# Shaping a minibinder for an AMP-binding protein

An aspartate sits among aromatic and aliphatic side chains on a helix of this target, an AMP-binding protein from a Syntrophomonadaceae bacterium. Neighbouring helices, strands and loops complete the site for a 76-residue minibinder.

Target sequence: MQSENLAAMIHSQVRKYADRKQNALHYKEGDEWKGISWKEFGERIDNAAKGLLELGAKEGEMIAIYSENRPEWVICDYAIMSIKCATVAIYATNTAEQAEYIVDDSRSKIIFVDGQYQYDNVMKFYKGNTKIGRVIVFDKSVKIDENDEHIMYIDDLYELGRKSKKDA

Starting binder: GLSNFEYFLENHGLLKDFQKLSKENKSLVERIIRFFGLSISEPHPKKYELLKKYVSEIIKKGKFDLEEVFDKFVSL

In silico complex, binder last:
Amino acid sequence: MQSENLAAMIHSQVRKYADRKQNALHYKEGDEWKGISWKEFGERIDNAAKGLLELGAKEGEMIAIYSENRPEWVICDYAIMSIKCATVAIYATNTAEQAEYIVDDSRSKIIFVDGQYQYDNVMKFYKGNTKIGRVIVFDKSVKIDENDEHIMYIDDLYELGRKSKKDA
Amino acid sequence: GLSNFEYFLENHGLLKDFQKLSKENKSLVERIIRFFGLSISEPHPKKYELLKKYVSEIIKKGKFDLEEVFDKFVSL
């Protein structure tokens, strides 16, 4: 299987290993290692993909991820591929000006952000730049504008996808 | 400044070869590093060596078998 079929290959691997207790991904929470099972990994990919469709993502569009490496980065990247969109990676250390340039160049309308640094940087150009219409935040500790319906946490996206009748 | 992903490549002598890759192959390398890096919950020499091997193969040869890589990772 070649690299352009990575999303399809991951779904195949999810089916192959869903009944085993093996984890697909690991992450550290405090001093403790935690895992995401192959079954849960596949479910999160599907729900994120359906959530993006509910937010109006269309085939061929670019969707930005401004984050360090973490489970949600990989989950959302595969979700984006599953709906025939393309990921635009913005490195977590990029400045607000660098992030703005990349978002403008890619014409991305949806951006995922990691933590407070990336969120605050996006807020510097989000309202002054109308291209971004959705901001999805990975880290639950980030203080977001809860009155802005266009900003949500990743779990809200999963829930939107879980309720969706769309096919990803 | 270099991202953590680029520091990984630099530490293994691969950054300059990576920078010469097509946009498609750069994206593939990044996805492999991000996914398989998260598959390692604790020091696991064999999984780490597999990661280095396959990243180097893509950078230097331009392709490899992802299905084989996944199967070998899960088998360890």

All structures and binding changes here come from a model's predictions, and none is measured. Each round makes replacements in the template, the best binder so far, and is compared with it.

The starting binder's third helix presents Arg31, Arg34 and Phe35 to the target helix bearing Trp73, Asp77 and Tyr78. The following binder loop meets the target strand around His26. The binder's fifth helix lies against target Met9 and Tyr17, and its first reaches target Glu68 and Tyr91.

## Round 1: F5W+F35W

With F5W+F35W, does the binder become less sticky toward the target?

Result: No, it is predicted to be about equally sticky, and the template stays.

Binder Trp5 packs against target Tyr91, as phenylalanine does. Binder Trp35 leaves target Leu25, Trp38 and Phe41 for Met9, Ile10 and Met81, and hydrogen-bonds to Asp77. The larger ring seems to trade one hydrophobic patch for another.

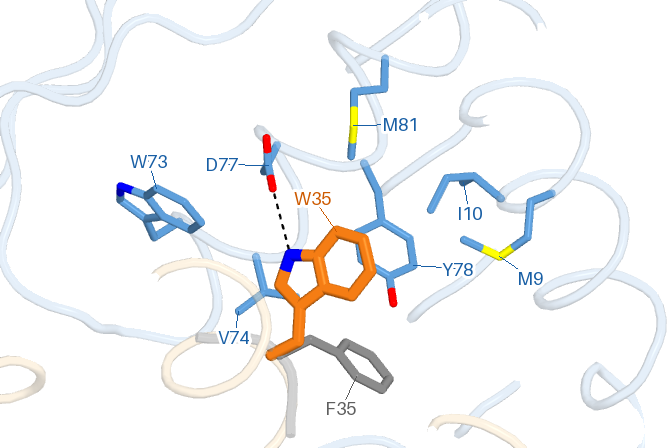
F35W near target Met9, Ile10, Asp77 and Met81, with the old side chain gray, the new one orange and target residues blue. In every panel, a dashed line is a polar contact in that particular model; the text follows the consensus of the predictions, so the two can differ.

## Round 2: S39N

How does S39N compare with the template in affinity?

Result: It outperforms the template in the prediction and takes its place.

Binder Ser39, in the loop, hydrogen-bonds to the target's Ala24 backbone and, through its own backbone, to His26. Asn39 reaches the backbone of both, plus the His26 side chain. An amide can both donate and accept hydrogen bonds, which probably suits this strand.

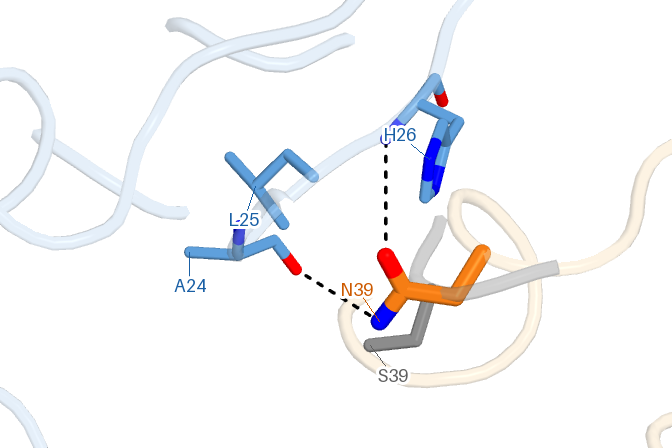
S39N beside target Ala24, Leu25 and His26.

## Round 3: F5Y

What impact does F5Y have on binding strength?

Result: Predicted binding strength decreases, so Phe5 stays.

Binder Phe5 rests against target Tyr91, whereas Tyr5 hardly meets it. Since tryptophan keeps that contact, the difficulty may lie in accommodating the hydroxyl more than in size.

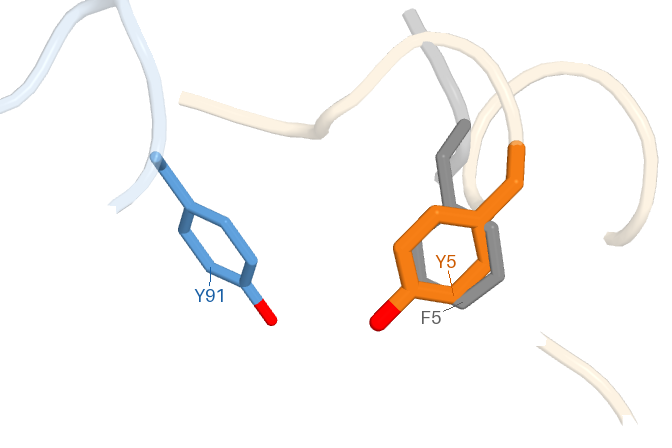
F5Y beside target Tyr91.

## Round 4: F35H+F64Y

Does F35H+F64Y compromise binding relative to the template?

Result: No, the modelled binding is about the same, and the template is kept.

Binder His35 retains phenylalanine's packing against target Leu25, Phe41 and Val74, and hydrogen-bonds to Tyr78 and the Ala24 backbone. Binder Asn39 gives up its bonds to the target's Ala24 and His26 backbone for one at Lys28, so gains and losses may cancel. Binder loop position 64 has no lasting target contact either way.

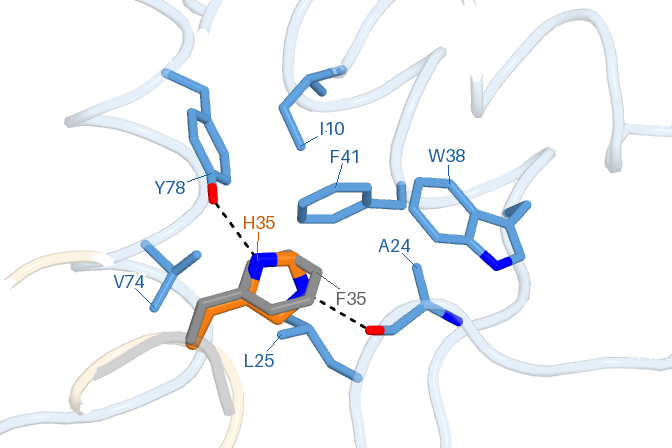
F35H among target Ala24, Leu25, Phe41, Val74 and Tyr78.

## Round 5: L66F+V74I

Does L66F+V74I make the binder less sticky?

Result: Yes, it is predicted to be less sticky, and both replacements are dropped.

In the fifth helix, binder Phe66 adds target Ile10 to leucine's contact with Met9. Binder Ile74 keeps target Tyr17 but loses valine's contacts with Gln22 and Trp38, and binder Asn39 loses its bonds to target His26. The added bulk may shift the binder, though neither replacement can be singled out.

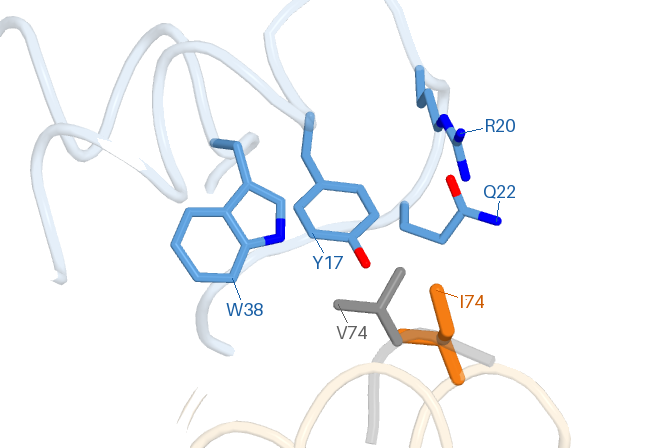
V74I near target Tyr17, Gln22 and Trp38.

## Round 6: R34N

How does the affinity of R34N compare with the template's?

Result: Its predicted affinity falls far short, and Arg34 stays.

Binder Arg34 lies against target Asn69 and Trp73, with its backbone hydrogen-bonded to Asn69. With asparagine, the model cannot place the binder reliably. A short polar side chain plausibly covers too little of the tryptophan ring.

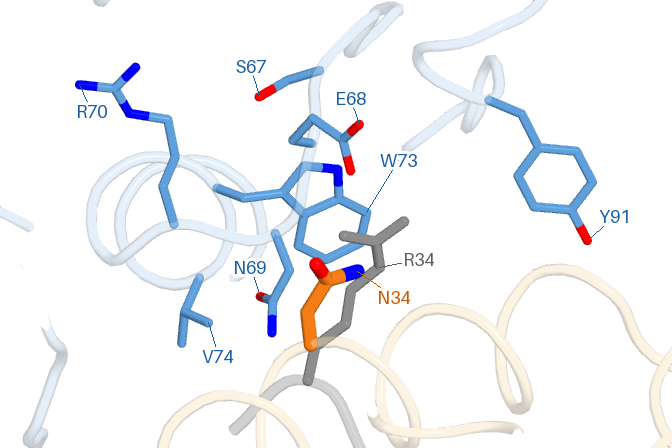
R34N near target Asn69 and Trp73.

## Round 7: R31H

What does R31H do to binding strength?

Result: Computed binding strength decreases, and the template is unchanged.

Binder Arg31 forms a salt bridge with target Asp77 and packs against Met81. His31 instead hydrogen-bonds to Asp77 and Tyr78 and touches Leu6, while binder Asn39 again lets go of target His26. The rigid ring may fit only at a cost to contacts elsewhere.

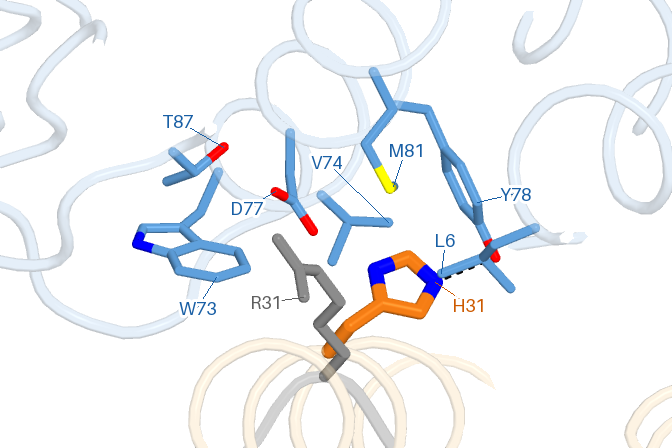
R31H among target Leu6, Asp77, Tyr78 and Met81.

## Round 8: E6N+E30V+L38K+N39R

Does E6N+E30V+L38K+N39R compromise binding?

Result: Yes, severely in the prediction, and all are discarded.

No dependable complex emerges. In the template, binder Glu6 and Glu30 only graze the target near Tyr91, while binder Leu38 nestles among target Leu25, Asn69, Arg70 and Pro71, and binder Asn39 holds the strand. Placing positive charges in this loop, near target Arg70, is a plausible but unisolated cause.

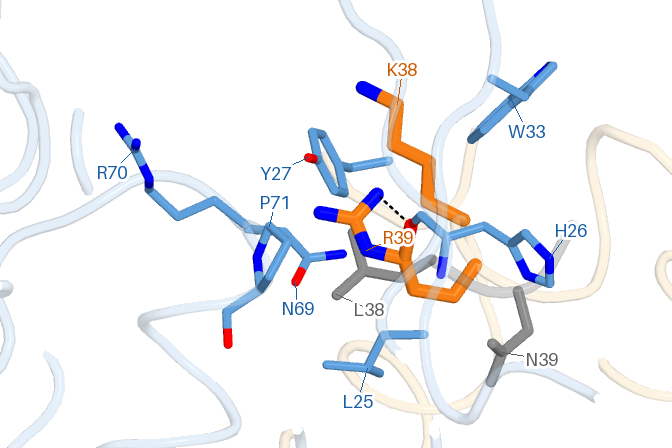
L38K and N39R near target Leu25, His26, Arg70 and Pro71.

## Round 9: R31S+R34Y

With R31S+R34Y, is the binder less sticky?

Result: No, it is predicted to be stickier, and it becomes the template.

Binder Ser31 swaps the salt bridge to target Asp77 for a hydrogen bond, so that charge pair appears dispensable. Binder Tyr34 preserves arginine's backbone bond to target Asn69 and its packing against Asn69 and Trp73. A flat ring may suit the tryptophan, but the credit belongs to the pair. Binder Lys23 also gains a salt bridge with target Asp105.

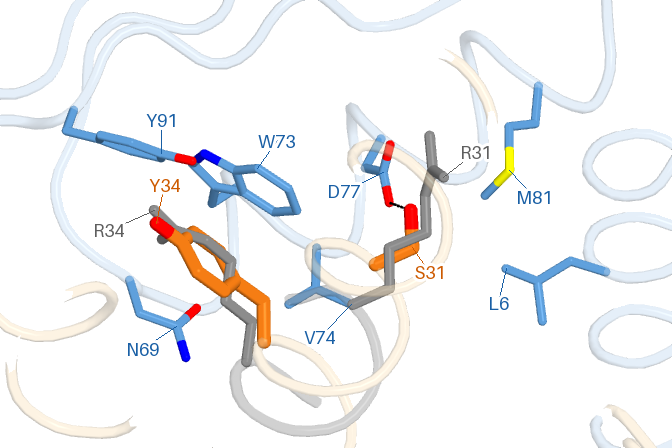
R34Y and R31S near target Asn69, Trp73 and Asp77.

## Round 10: S75N

How does S75N measure up to the template in affinity?

Result: Its modelled affinity matches closely, and Ser75 stays.

Binder Ser75, at the end of the fifth helix, has no persistent target contact, and asparagine merely brushes target Tyr17 and Arg20. The position is probably too peripheral to contribute much.

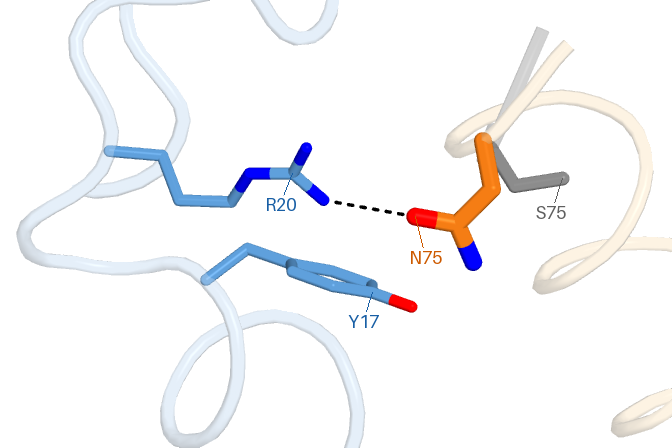
S75N beside target Tyr17 and Arg20.

## Round 11: N4S+F35H+P43E+V74N

What is the impact of N4S+F35H+P43E+V74N on binding strength?

Result: Predicted binding strength increases, and all four enter the template.

Binder Ser4 keeps asparagine's hydrogen bond to target Glu68 and adds one through its backbone. Binder His35 packs less widely than phenylalanine, staying against target Val74 and Tyr78, but hydrogen-bonds to Tyr78. Binder Asn74 exchanges valine's packing on target Tyr17 and Trp38 for a hydrogen bond to Gln13. Binder position 43 remains without a stable contact. Well-paired polar groups may explain the gain, though their separate shares are unknown.

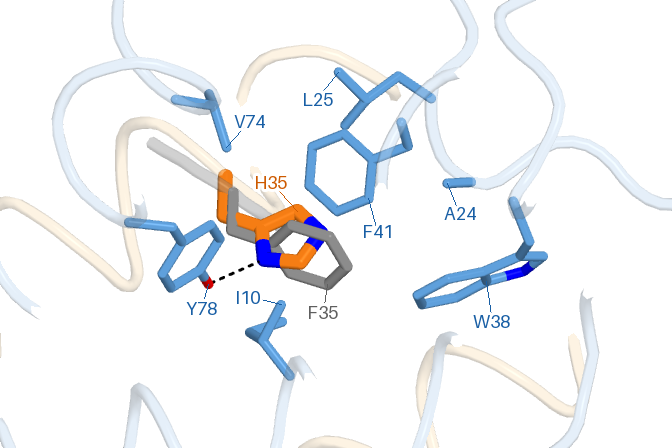
F35H among target Leu25, Trp38, Phe41, Val74 and Tyr78.

## Round 12: L2W+S4A+Y34Q+F70L

Does L2W+S4A+Y34Q+F70L compromise binding relative to the template?

Result: Yes, predicted binding is far weaker, and none is kept.

Binder Trp2 loses leucine's faint touch on target Thr93, and binder Ala4, lacking a hydroxyl, releases target Glu68. Binder Gln34 still meets target Asn69 and Trp73. Binder Leu70 keeps target Gln13 and reaches Trp38, but abandons phenylalanine's contacts with Leu6, Met9 and Ile10. Loosening the first and fifth helices together may account for the drop.

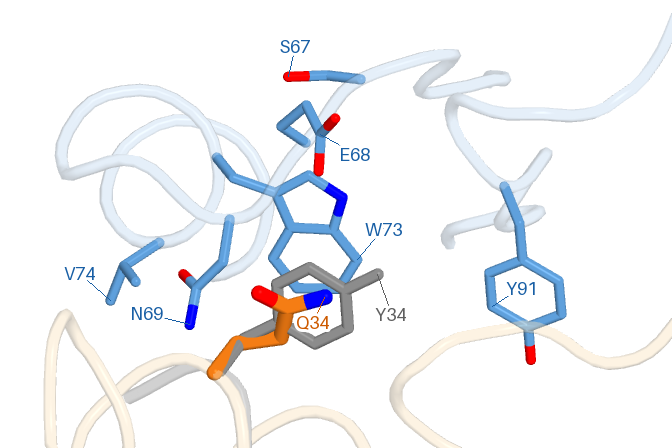
Y34Q beside target Asn69 and Trp73.

## Round 13: F64V

Does F64V leave the binder less sticky?

Result: No, the model makes it stickier, and Val64 joins the template.

Neither side chain at binder position 64 touches the target consistently. Binder Asn39 gains packing against target Tyr27, but the contacts do not explain how this loop replacement helps.

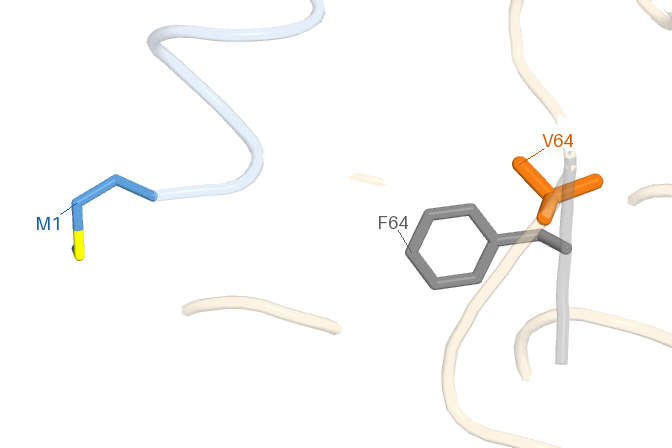
F64V shown with target Met1.

## Round 14: E67P

How does E67P compare with the template in affinity?

Result: The predicted affinities are about equal, and Glu67 stays.

Binder Pro67 packs against target Met9, which glutamate only skims. Proline often disrupts helices, but may be tolerated this near the start of the fifth.

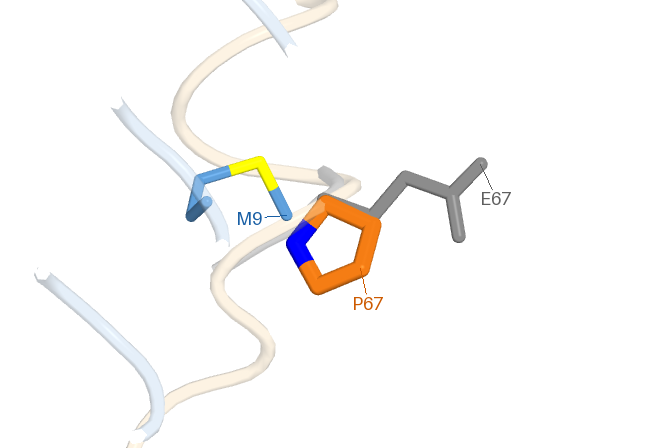
E67P beside target Met9.

## Round 15: E6D+E67N

How does E6D+E67N affect binding strength?

Result: Binding strength is predicted to decrease, so both glutamates stay.

Binder Asp6, a carbon shorter than glutamate, slips from packing against target Tyr91 to barely reaching it. Binder Asn67 gains contact with target Met9. The binder's N-terminal backbone also loses hydrogen bonds to target Thr93 and Glu68, suggesting that this end loosens.

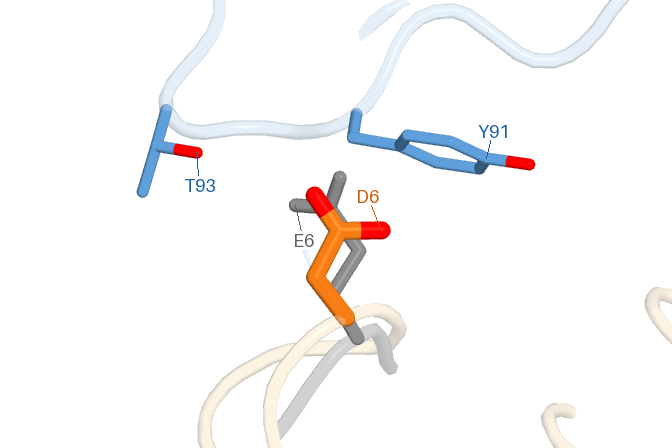
E6D near target Tyr91 and Thr93.

## Round 16: E30F+E67L

Does E30F+E67L compromise binding?

Result: Yes, computed binding is much weaker, and the template stands.

The model finds no convincing placement. Phenylalanine cannot reproduce binder Glu30's hydrogen bond to target Tyr91, and may crowd that area. Binder Glu67 only skims target Met9, making position 30 the likelier cause, though this is untested.

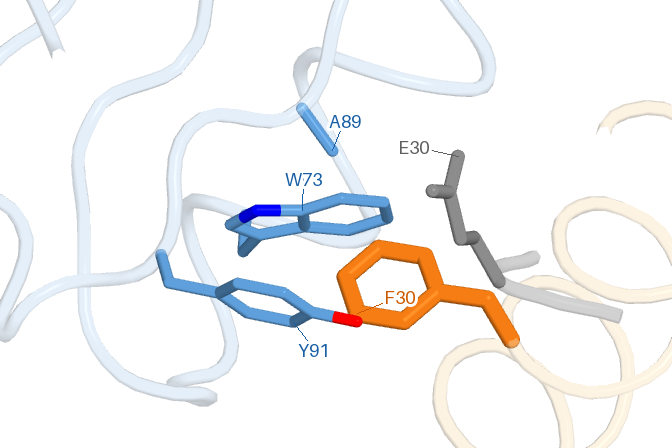
E30F near target Trp73, Ala89 and Tyr91.

## Round 17: E24Q+L28V+L66I+F70W

With E24Q+L28V+L66I+F70W, does the binder become less sticky?

Result: Yes, it is predicted to be far less sticky, and the template is retained.

Binder Gln24 loses glutamate's hydrogen bond to the target's Gln2 backbone, while binder Val28, like leucine, makes only glancing contact. Binder Ile66 keeps target Leu6 but moves from Asn5 to Gln2. Binder Trp70 hydrogen-bonds to target Tyr78 but gives up Ile10 and Gln13. Together, these changes probably spoil the fit along the target's N-terminal helix.

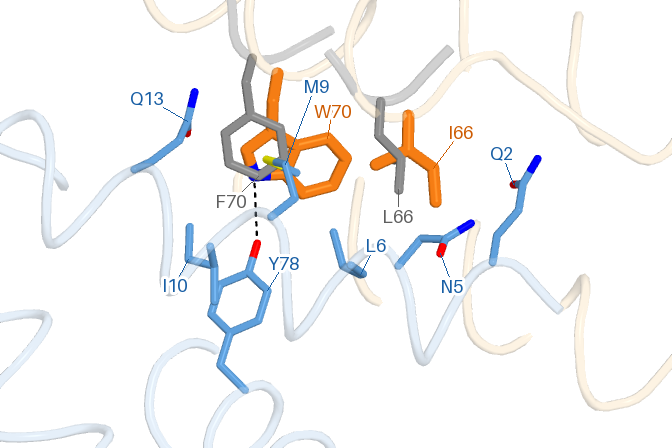
F70W and L66I near target Gln2, Leu6, Met9, Ile10, Gln13 and Tyr78.

## The final design

The best design comes from round 13 and carries N4S+R31S+R34Y+F35H+S39N+P43E+F64V+V74N. It is predicted to bind far better than the starting binder, with a confidently modelled interface.

Final binder: GLSSFEYFLENHGLLKDFQKLSKENKSLVESIIYHFGLNISEEHPKKYELLKKYVSEIIKKGKVDLEEVFDKFNSL

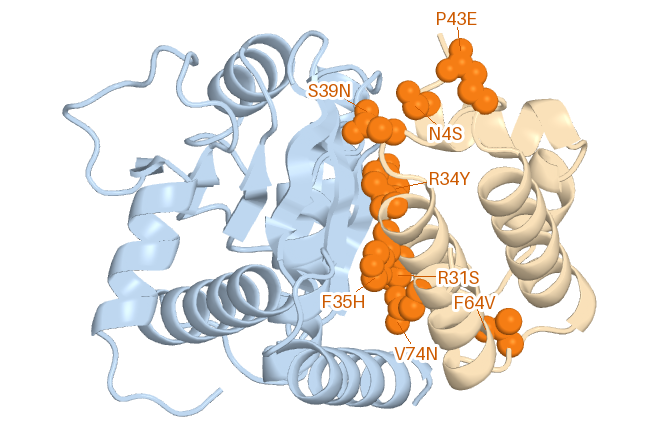
The final complex, with the target pale blue, the binder pale orange and side chains that differ from the start as orange spheres.

## What this target wants

On the binder's third helix, the predictions favor a large side chain at 34, such as tyrosine, against target Trp73, together with a small hydrogen-bonding serine at 31 for target Asp77. Binder position 35 accepts several rings, with histidine able to bond to target Tyr78. In the binder's loop, they favor hydrophobic Leu38 against target Leu25 and Pro71, and the amide of Asn39 along the target strand.

At the flanks, they favor binder Leu66 and Phe70 against the target's N-terminal helix, with binder Asn74 bonding to target Gln13. Binder Ser4 pairs with target Glu68, and binder Phe5, Glu6 and Glu30 gather around target Tyr91. Valine at binder position 64 helps without a lasting contact.

The predictions argue against Tyr5, His31 and Asn34 in the binder, each tested alone. With less certainty, because these changes come in groups, they also discourage positive charges at 38 and 39, hydrophobic side chains at 30, shortening Glu6 and resizing Phe70.